# Side-chain replacements in a minibinder against a Listeria cysteine hydrolase

The starting design is a 69-residue minibinder whose two helices, joined by a loop, lie against a largely helical surface of a cysteine hydrolase from Listeria. The target sequence may represent one domain of the protein. All structures here are computer models, and every effect on binding is predicted from them rather than measured.

Target sequence: MTDLTKKQFDNAALVVIDLQAGIFNYGGPEGLSPYSIEEVVKRNEALGKAFLKQNLPVVLITVSRPQFSKEEEVAFTALVPELAALTGDDKVELFTKYEPSAMSIDALRKWLAAEGIQTIFLTGVITSLGVAKTAIDAHEAGFNLVIATDAMSSRTKEDHDEYVEKHFPNYATLATTNEILKLL

Starting design: SEELRHLEALLAQYREIYAALAAVLQRKIEDGDIDPNGPPPFAMARSILGALKYAIRYFEEEIEELRRQ

Computed backbone of the complex, before any changes:
Amino acid sequence: MTDLTKKQFDNAALVVIDLQAGIFNYGGPEGLSPYSIEEVVKRNEALGKAFLKQNLPVVLITVSRPQFSKEEEVAFTALVPELAALTGDDKVELFTKYEPSAMSIDALRKWLAAEGIQTIFLTGVITSLGVAKTAIDAHEAGFNLVIATDAMSSRTKEDHDEYVEKHFPNYATLATTNEILKLL
Amino acid sequence: SEELRHLEALLAQYREIYAALAAVLQRKIEDGDIDPNGPPPFAMARSILGALKYAIRYFEEEIEELRRQ
């Protein structure tokens, strides 16, 4: 059972971390755990569509590296197609980070302030890396934080569960994709 | 429709990215700069091409479905 309430959708944005070509096989031959990349992407597609239907913004974050050529960056940051298809909606925003935390992006911080965003619904990959670093930075910046626990994944189940069970509850509301969709 | 035009634009873009990356990797292999059977980052490059190929197929299927309507 979740502590998620309808008030947490007031001034909310969905923030999706690194669902992109360069990260597609990050988990190696066995993929991501506990949820496959396909499961995570499907859940993010559902969440993204639901947020847009409620006129709530969706923020798609990609990661790149400063040493990439322009061509390498374009290929590496190409969104998974389920999310790329959403970019036709004017409530979808795109930002690229060059550090683990999405809160390192100056333009994103300015956009969040300008749009009056108070609550971040956080999803994507990798739970213990870019997601976790974004979560703690968003919390320290004063955002209300909702962690979509089954719309993120890691290299191992143990790694993911450590954050979901021992770290995120200290500063965030936890909810499943279905729990979030039920209240939208 | 606007959705069909958007998906068609994405398909064209992803095909261009795929072709460009494939060409870069082929040149690096020919120049001896990378081993196509070697460890990362070469495995990563193959992964990216696979993800782009998956995306192209997804867009092709969505476009075909919309055109049948």

On the binder's first helix, His6, Leu7 and Leu10 meet the target between Ala84 and Gly88. Further along, Tyr14 reaches target Ala78 and Leu79, while Ile17 and Leu21 cover the patch around target Ala75.

On the second helix, Met44, Ile48 and Ala51 rest on a surface formed by target Ala21, Gly22, Phe24, Ala75 and Phe76, and Ser47 hydrogen-bonds to target Asn25. Binder Tyr54, Ala55, Tyr58 and Phe59 gather around target Pro81, with both tyrosines also reaching Glu82.

This design is the first running best. Every replacement below is in the binder.

## Variant 1: Ile17Val

With Ile17Val, the binder is predicted to bind much more weakly than the starting design. Ile17, on the first helix, lies against target Val74 and Ala75. Valine is one carbon shorter and keeps no steady contact with the target, and the hydrogen bond from binder Ser47 to target Asn25 also disappears. These small target side chains probably need a partner long enough to reach them. Ile17 stays.

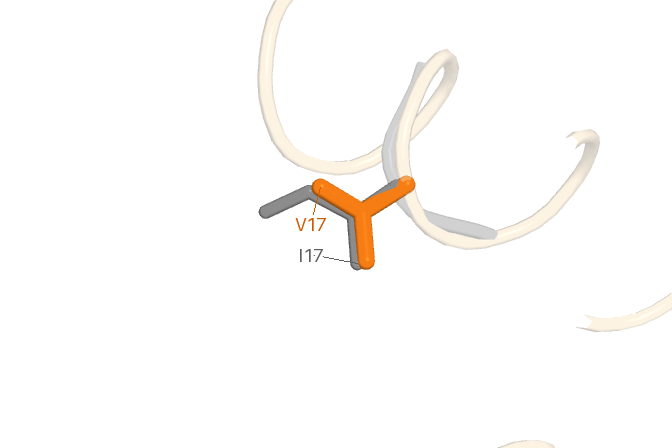
Ile17Val with the old binder laid onto the new pose, the old side chain gray and the new one orange; target residues, blue in the close-ups, are too distant to be drawn here. Only one of the repeated predictions is pictured each time, with dashes for its possible hydrogen bonds; some don't hold up in repeat predictions, and the text doesn't count them.

## Variant 2: His6Phe and Ser47Asn

Together, His6Phe and Ser47Asn are predicted to make the binder bind far more weakly. The variant has no reliable placement on the target, so only the old contacts can be read. His6 hydrogen-bonds to target Thr87 and to the backbone of Ala84, Ala85 and Gly88, which a phenylalanine ring cannot do. Asparagine is polar but longer than Ser47, and may not suit the spacing to target Asn25. Either replacement could be responsible, and neither is kept.

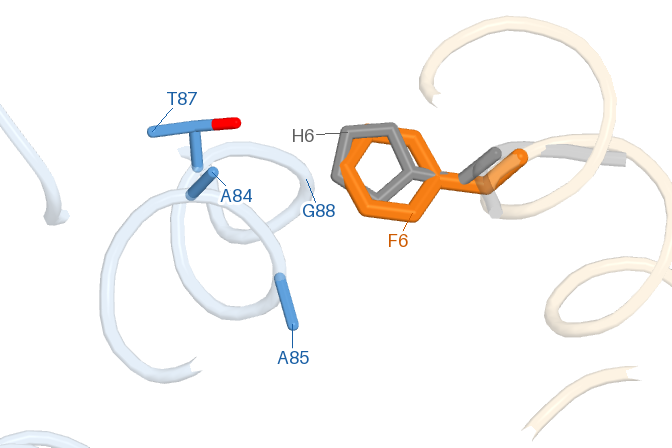
His6Phe beside target Ala84, Ala85, Thr87 and Gly88, with the variant laid onto the earlier design's pose.

## Variant 3: Leu10Glu, Ala51Val and Phe59Thr

The variant carrying Leu10Glu, Ala51Val and Phe59Thr is predicted to bind much more weakly. Its position on the target is uncertain. Glutamate puts a charge where Leu10 touched target Ala84, valine adds branching where Ala51 sat against target Ala21 and Phe24, and threonine removes the ring that met target Pro81. Each could plausibly disturb a nonpolar contact, but their effects cannot be separated. The starting design remains the running best.

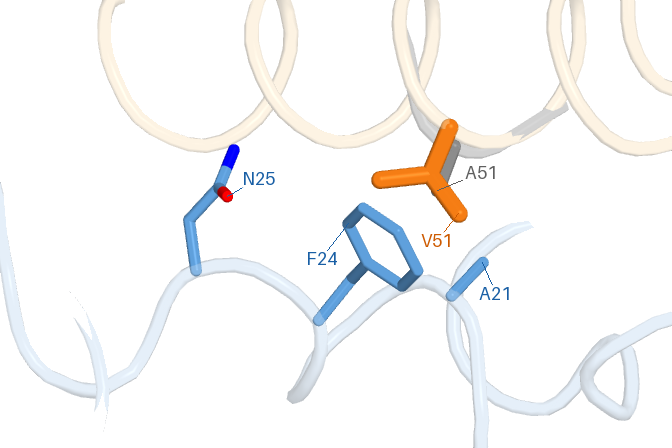
Ala51Val near target Ala21, Phe24 and Asn25, with the variant laid onto the earlier design's pose.

## Variant 4: Leu7Asp, Ile17Ala and Pro40Phe

Combining Leu7Asp, Ile17Ala and Pro40Phe gives a binder predicted to bind far more weakly. No dependable arrangement of the complex emerges. Aspartate brings a charge to the place where Leu7 met target Ala85, and alanine cuts position 17 even shorter than valine did. Pro40, in the loop, had no steady target contact to lose. Variant 1 makes Ile17Ala a reasonable suspect, without establishing what the others do. The set is dropped.

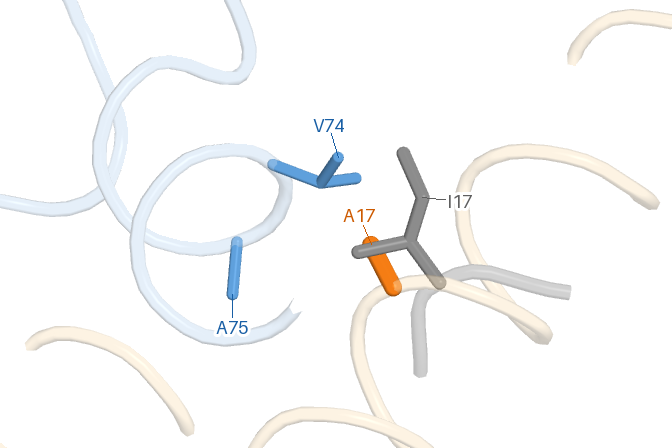
Ile17Ala with target Val74 and Ala75.

## Variant 5: Leu10Phe

Leu10Phe on its own yields a design predicted to bind much more weakly. Leu10 rests against target Ala84, whereas the variant cannot be placed with confidence. Both side chains are hydrophobic, so shape is the likelier problem: a broad, rigid ring may not fit where the first helix runs close to the target. Leucine is retained.

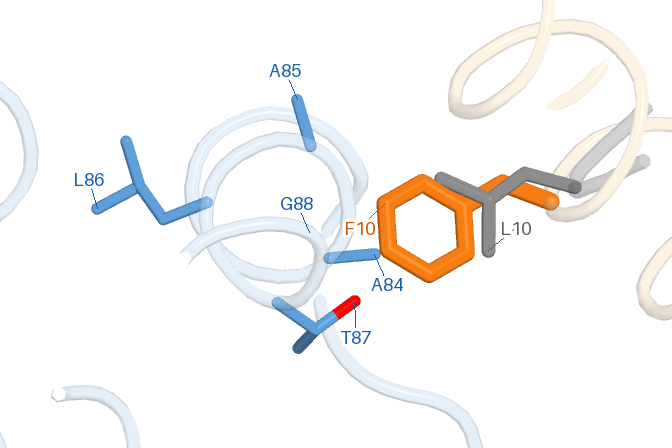
Leu10Phe beside target residues Ala84 through Gly88, with the variant laid onto the earlier design's pose.

## Variant 6: Ser47Tyr and Phe59Met

With Ser47Tyr and Phe59Met, the prediction is that the binder binds far more weakly. Its placement is again unreliable. Tyrosine keeps a hydroxyl but holds it much farther from the helix than the serine that bonded to target Asn25. Methionine substitutes a flexible chain for the ring against target Pro81. Crowding at one site or a poorer fit at the other could explain the result. Neither replacement is carried forward.

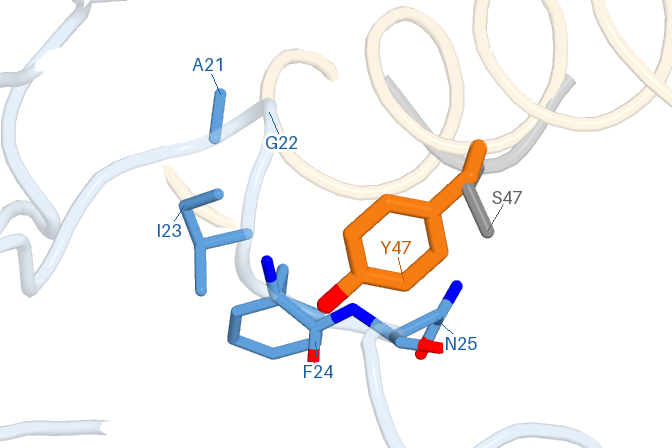
Ser47Tyr beside target residues Ala21 through Asn25, with the variant laid onto the earlier design's pose.

## Variant 7: Ser47Asn and Phe59Leu

The pairing of Ser47Asn and Phe59Leu is predicted to bind much more weakly. There is no trustworthy model of how the new side chains meet target Asn25 and Pro81. Each variant that enlarges Ser47 has fared badly, which suggests limited room, but each also changes another interface residue. The starting design stands.

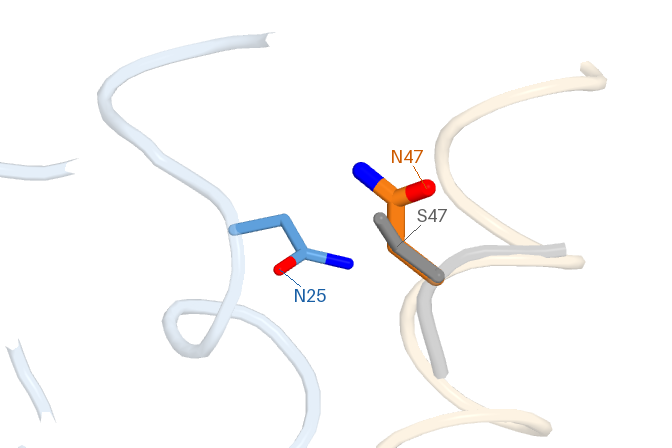
Ser47Asn next to target Asn25, with the variant laid onto the earlier design's pose.

## Variant 8: Ala51Gly

After Ala51Gly, the binder is predicted to bind more tightly. The methyl group of Ala51, on the second helix, lay against target Ala21 and Phe24, while glycine only grazes Phe24. Binder Ile48 also loses touch with target Ala21 and Gly22. The contacts do not explain the gain, and glycine usually costs a helix some stability. This variant becomes the running best.

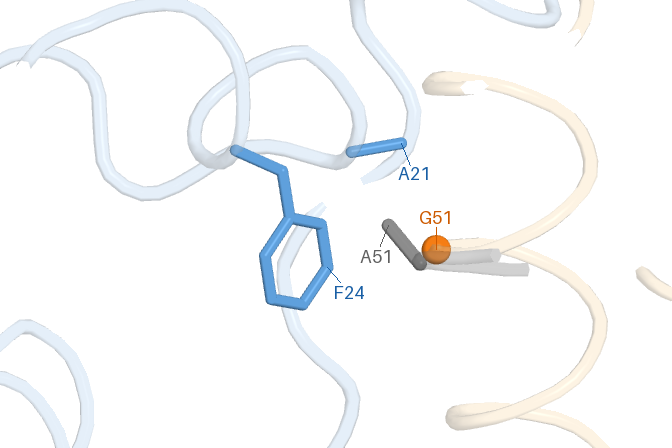
Ala51Gly with target Ala21 and Phe24.

## Variant 9: Tyr54Lys

Tyr54Lys leaves the design predicted to bind about as tightly as the running best. Tyr54 touched target Pro81 and hydrogen-bonded to Glu82. Lysine, despite a charge that complements the glutamate, forms no steady target contact. The tyrosine's interactions therefore seem dispensable here, and a nearby opposite charge does not guarantee a salt bridge. Lysine is not adopted.

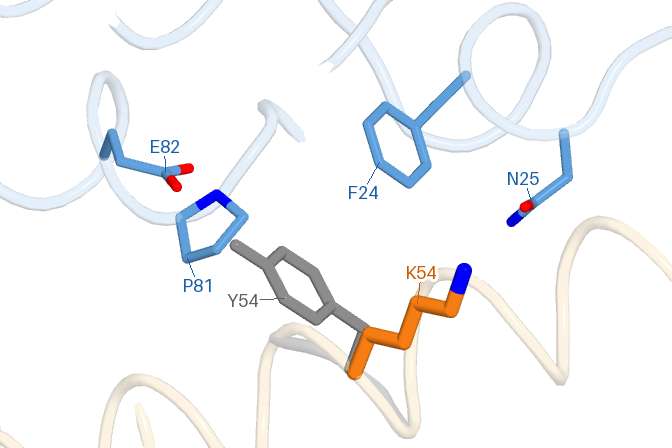
Tyr54Lys with target Phe24, Asn25, Pro81 and Glu82.

## Variant 10: Leu21Met, Pro40Phe and Tyr54Arg

The design with Leu21Met, Pro40Phe and Tyr54Arg is predicted to bind more tightly than the running best. Binder Met21 keeps leucine's contact with target Ala75 and extends to Glu72. In the loop, Phe40 settles against target Phe68, Glu72 and Phe76, an aromatic-rich patch that proline did not engage. Arg54 lies along target Phe24 and Pro81 and forms a salt bridge with Glu82, perhaps because its broad, flat charged group pairs more readily than lysine's tip.

Elsewhere, binder Pro39 gains contact with target Gln67, Met44 with Phe76, and Ile48 with target Ala21. No single replacement can take the credit, and all three enter the running best.

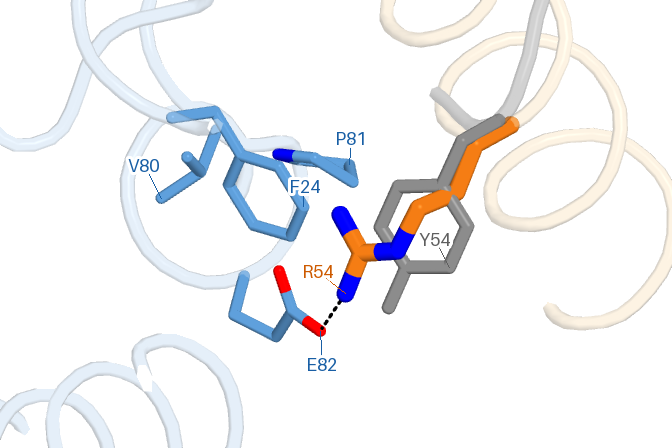
Tyr54Arg with target Phe24, Val80, Pro81 and Glu82.

## Variant 11: Leu10Ile, Ala20Gly and Met21Ile

With Leu10Ile, Ala20Gly and Met21Ile, the binder is predicted to bind with roughly unchanged strength. Ile10 still meets target Ala84, and Gly20 brushes target Glu71 as alanine did. Ile21 keeps target Ala75 but falls short of Glu72. Binder Leu7 gains contact with target Ala85, while His6 loses that contact and its bond to the Ala84 backbone, and Pro39 leaves target Gln67. Similarly sized aliphatic side chains appear acceptable at positions 10 and 21, but the running best is unchanged.

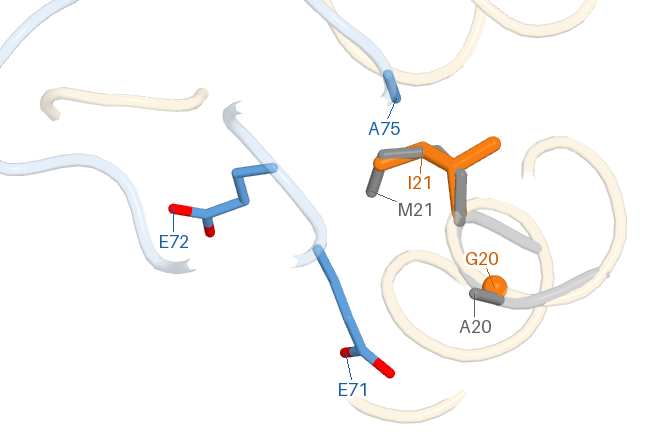
Met21Ile and Ala20Gly with target Glu71, Glu72 and Ala75.

## Variant 12: Leu7Lys, Met44Arg and Ile48Arg

Introducing Leu7Lys, Met44Arg and Ile48Arg makes a binder predicted to bind far more weakly. Lys7, like the leucine, only skims target Ala85. Arg44 gives up methionine's contact with target Phe76 and brings its positive charge close to target Arg65. Arg48 touches target Gly22, Phe68 and Phe76 but loses Ala21 and Ala75.

Binder Arg54 picks up target Tyr26, but the loop loses ground: Pro39 parts from target Gln67, and Phe40 from Phe68 and Glu72. Charge repulsion and bulky charged groups on a nonpolar patch are likely causes, though neither is isolated. The set is discarded.

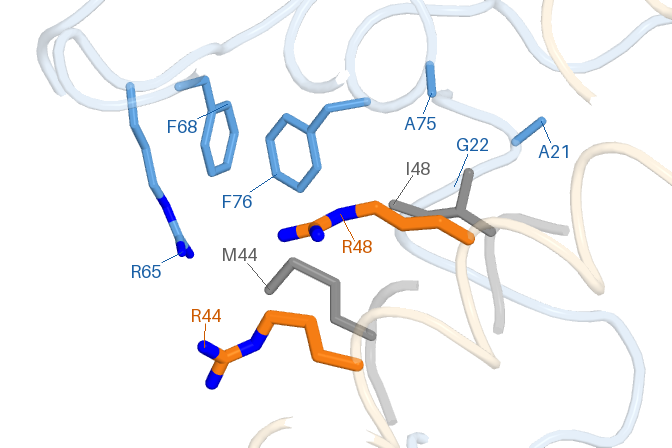
Ile48Arg and Met44Arg with target Ala21, Gly22, Arg65, Phe68, Ala75 and Phe76.

## Variant 13: Gly38Ala and Ile48Thr

Gly38Ala with Ile48Thr gives a design predicted to bind more tightly. Loop position 38 has no steady target contact before or after. Thr48 keeps target Gly22 and Ala75 but gives up isoleucine's contacts with Ala21 and Phe76. Binder Leu52 now reaches target Ala21, Met44 gains Phe68, and Ser47 bonds to target Asn25 through its backbone instead of its side chain. Binder Arg54 loses target Pro81, and Tyr58 loses a hydrogen bond to target Glu45.

The smaller threonine may let the second helix reseat, while alanine may stiffen the loop, and their shares are unknown. Both join the running best.

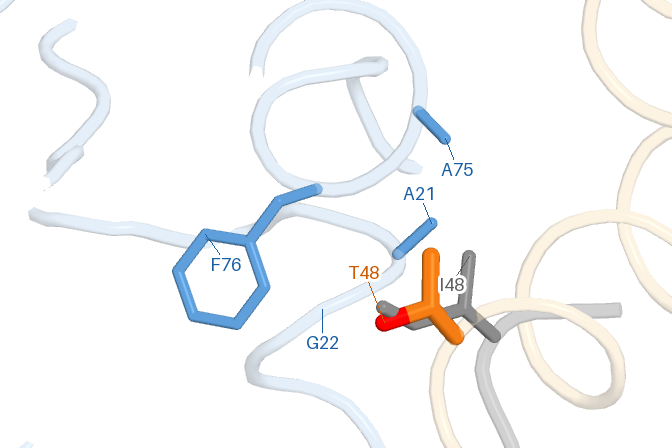
Ile48Thr with target Ala21, Gly22, Ala75 and Phe76.

## Variant 14: Tyr14Trp

The Tyr14Trp variant is predicted to bind about as well as the running best. Tyr14 rests on target Ala78 and hydrogen-bonds to the backbone of Leu79. Tryptophan loses that bond but spreads across Ala78, Leu79 and Ala84, so the added nonpolar contact may balance the loss. Tyrosine stays.

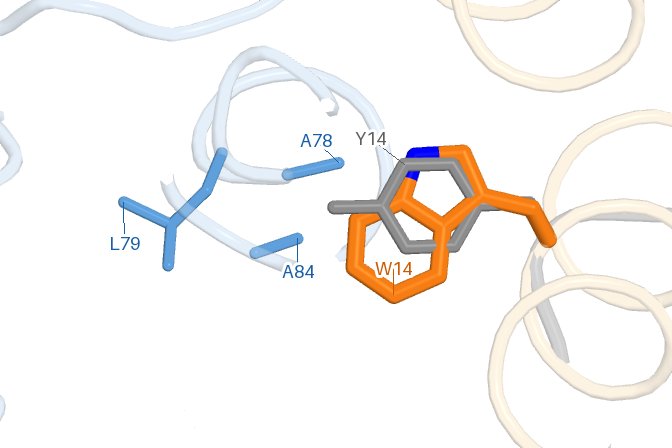
Tyr14Trp with target Ala78, Leu79 and Ala84.

## Variant 15: Gly51Ala

With Gly51Ala, the binder is predicted to bind neither more tightly nor more weakly to any clear degree. Glycine now only brushes target Ala21 and Asn25, whereas alanine rests against Ala21 and Phe24. Binder Thr48 gains target Ala21, and Leu52 loses target Ala75. The advantage of glycine in variant 8 thus seems to depend on the surrounding sequence. The running best keeps Gly51.

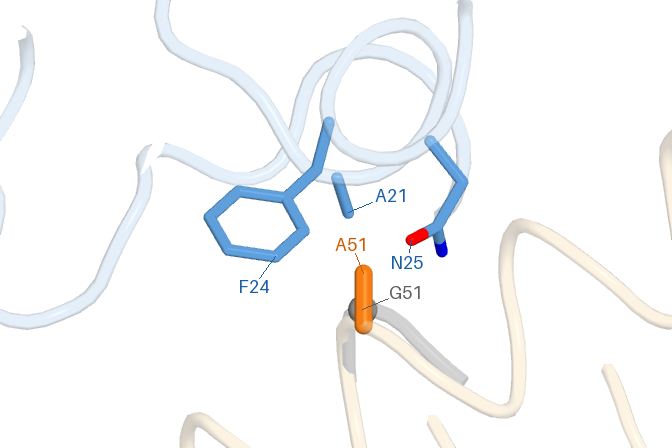
Gly51Ala with target Ala21, Phe24 and Asn25.

## Variant 16: Val24Ala, Ala55Leu and Phe59Leu

A binder with Val24Ala, Ala55Leu and Phe59Leu is predicted to bind much more weakly. Binder Val24 only grazed target Glu71 and Glu72, and alanine sits against Glu71. Leu55 adds target Ala21 and Val80 to alanine's contact with Pro81, and Leu59 still meets Pro81. Binder Lys28 gains a salt bridge with target Glu72, and Thr48 gains Phe76.

At the far end of the first helix, however, His6 loses its hold on target Thr87 and its bond to the Ala84 backbone. The bulkier Leu55 may shift the binder, although that is not tested separately. None of the replacements is kept.

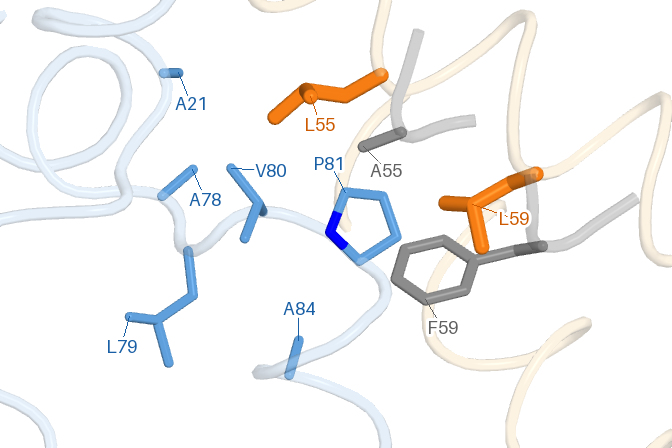
Ala55Leu and Phe59Leu with target Ala21, Ala78, Leu79, Val80, Pro81 and Ala84.

## Variant 17: Leu7Gln

Following Leu7Gln, the design is predicted to bind essentially as tightly as before. Both side chains make only glancing contact with target Ala85, and binder His6 loses its close nonpolar contact with target Thr87. Position 7 appears peripheral enough to accept a neutral polar residue. Leucine is retained.

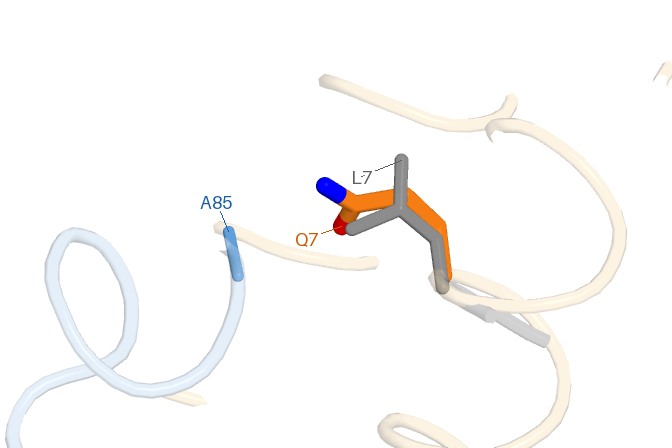
Leu7Gln next to target Ala85.

## The final design

The best design overall is variant 13, which carries Leu21Met, Gly38Ala, Pro40Phe, Ile48Thr, Ala51Gly and Tyr54Arg. It is predicted to bind far more tightly than the starting design, and its interface is modelled with confidence.

Final design: SEELRHLEALLAQYREIYAAMAAVLQRKIEDGDIDPNAPFPFAMARSTLGGLKRAIRYFEEEIEELRRQ

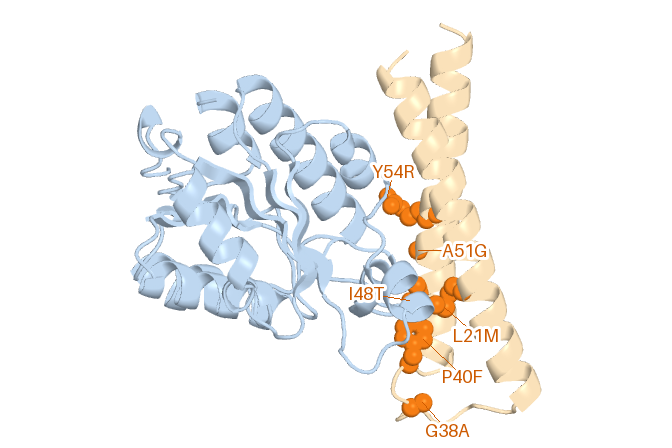
The whole final complex, with the target pale blue, the binder pale orange and the side chains that differ from the start shown as orange spheres.

## What this target wants from a binder

On the first helix, the predictions favor nonpolar side chains of well-matched size. Position 17 needs isoleucine's reach to target Val74 and Ala75. Position 10 takes leucine or isoleucine against target Ala84, position 14 accepts tyrosine or tryptophan, and position 21 suits methionine or isoleucine over target Ala75. His6 supplies hydrogen bonds around target Ala84 through Gly88 and seems worth keeping, although it is never replaced alone.

In the loop and second helix, the favored combination sets Phe40 and Met44 against target Phe68 and Phe76. Small residues face the stretch from target Ala21 to Asn25: Ser47, Thr48 and glycine or alanine at 51, with Leu52 alongside. Binder Ala55, Tyr58 and Phe59 surround target Pro81, and Arg54 pairs with target Glu82.

The clearest things to avoid, according to the predictions, are shortening Ile17 and placing phenylalanine at position 10. Evidence from combined replacements also argues against enlarging Ser47 or Ala55, replacing Phe59, and putting arginine at 44 and 48, especially where it approaches target Arg65.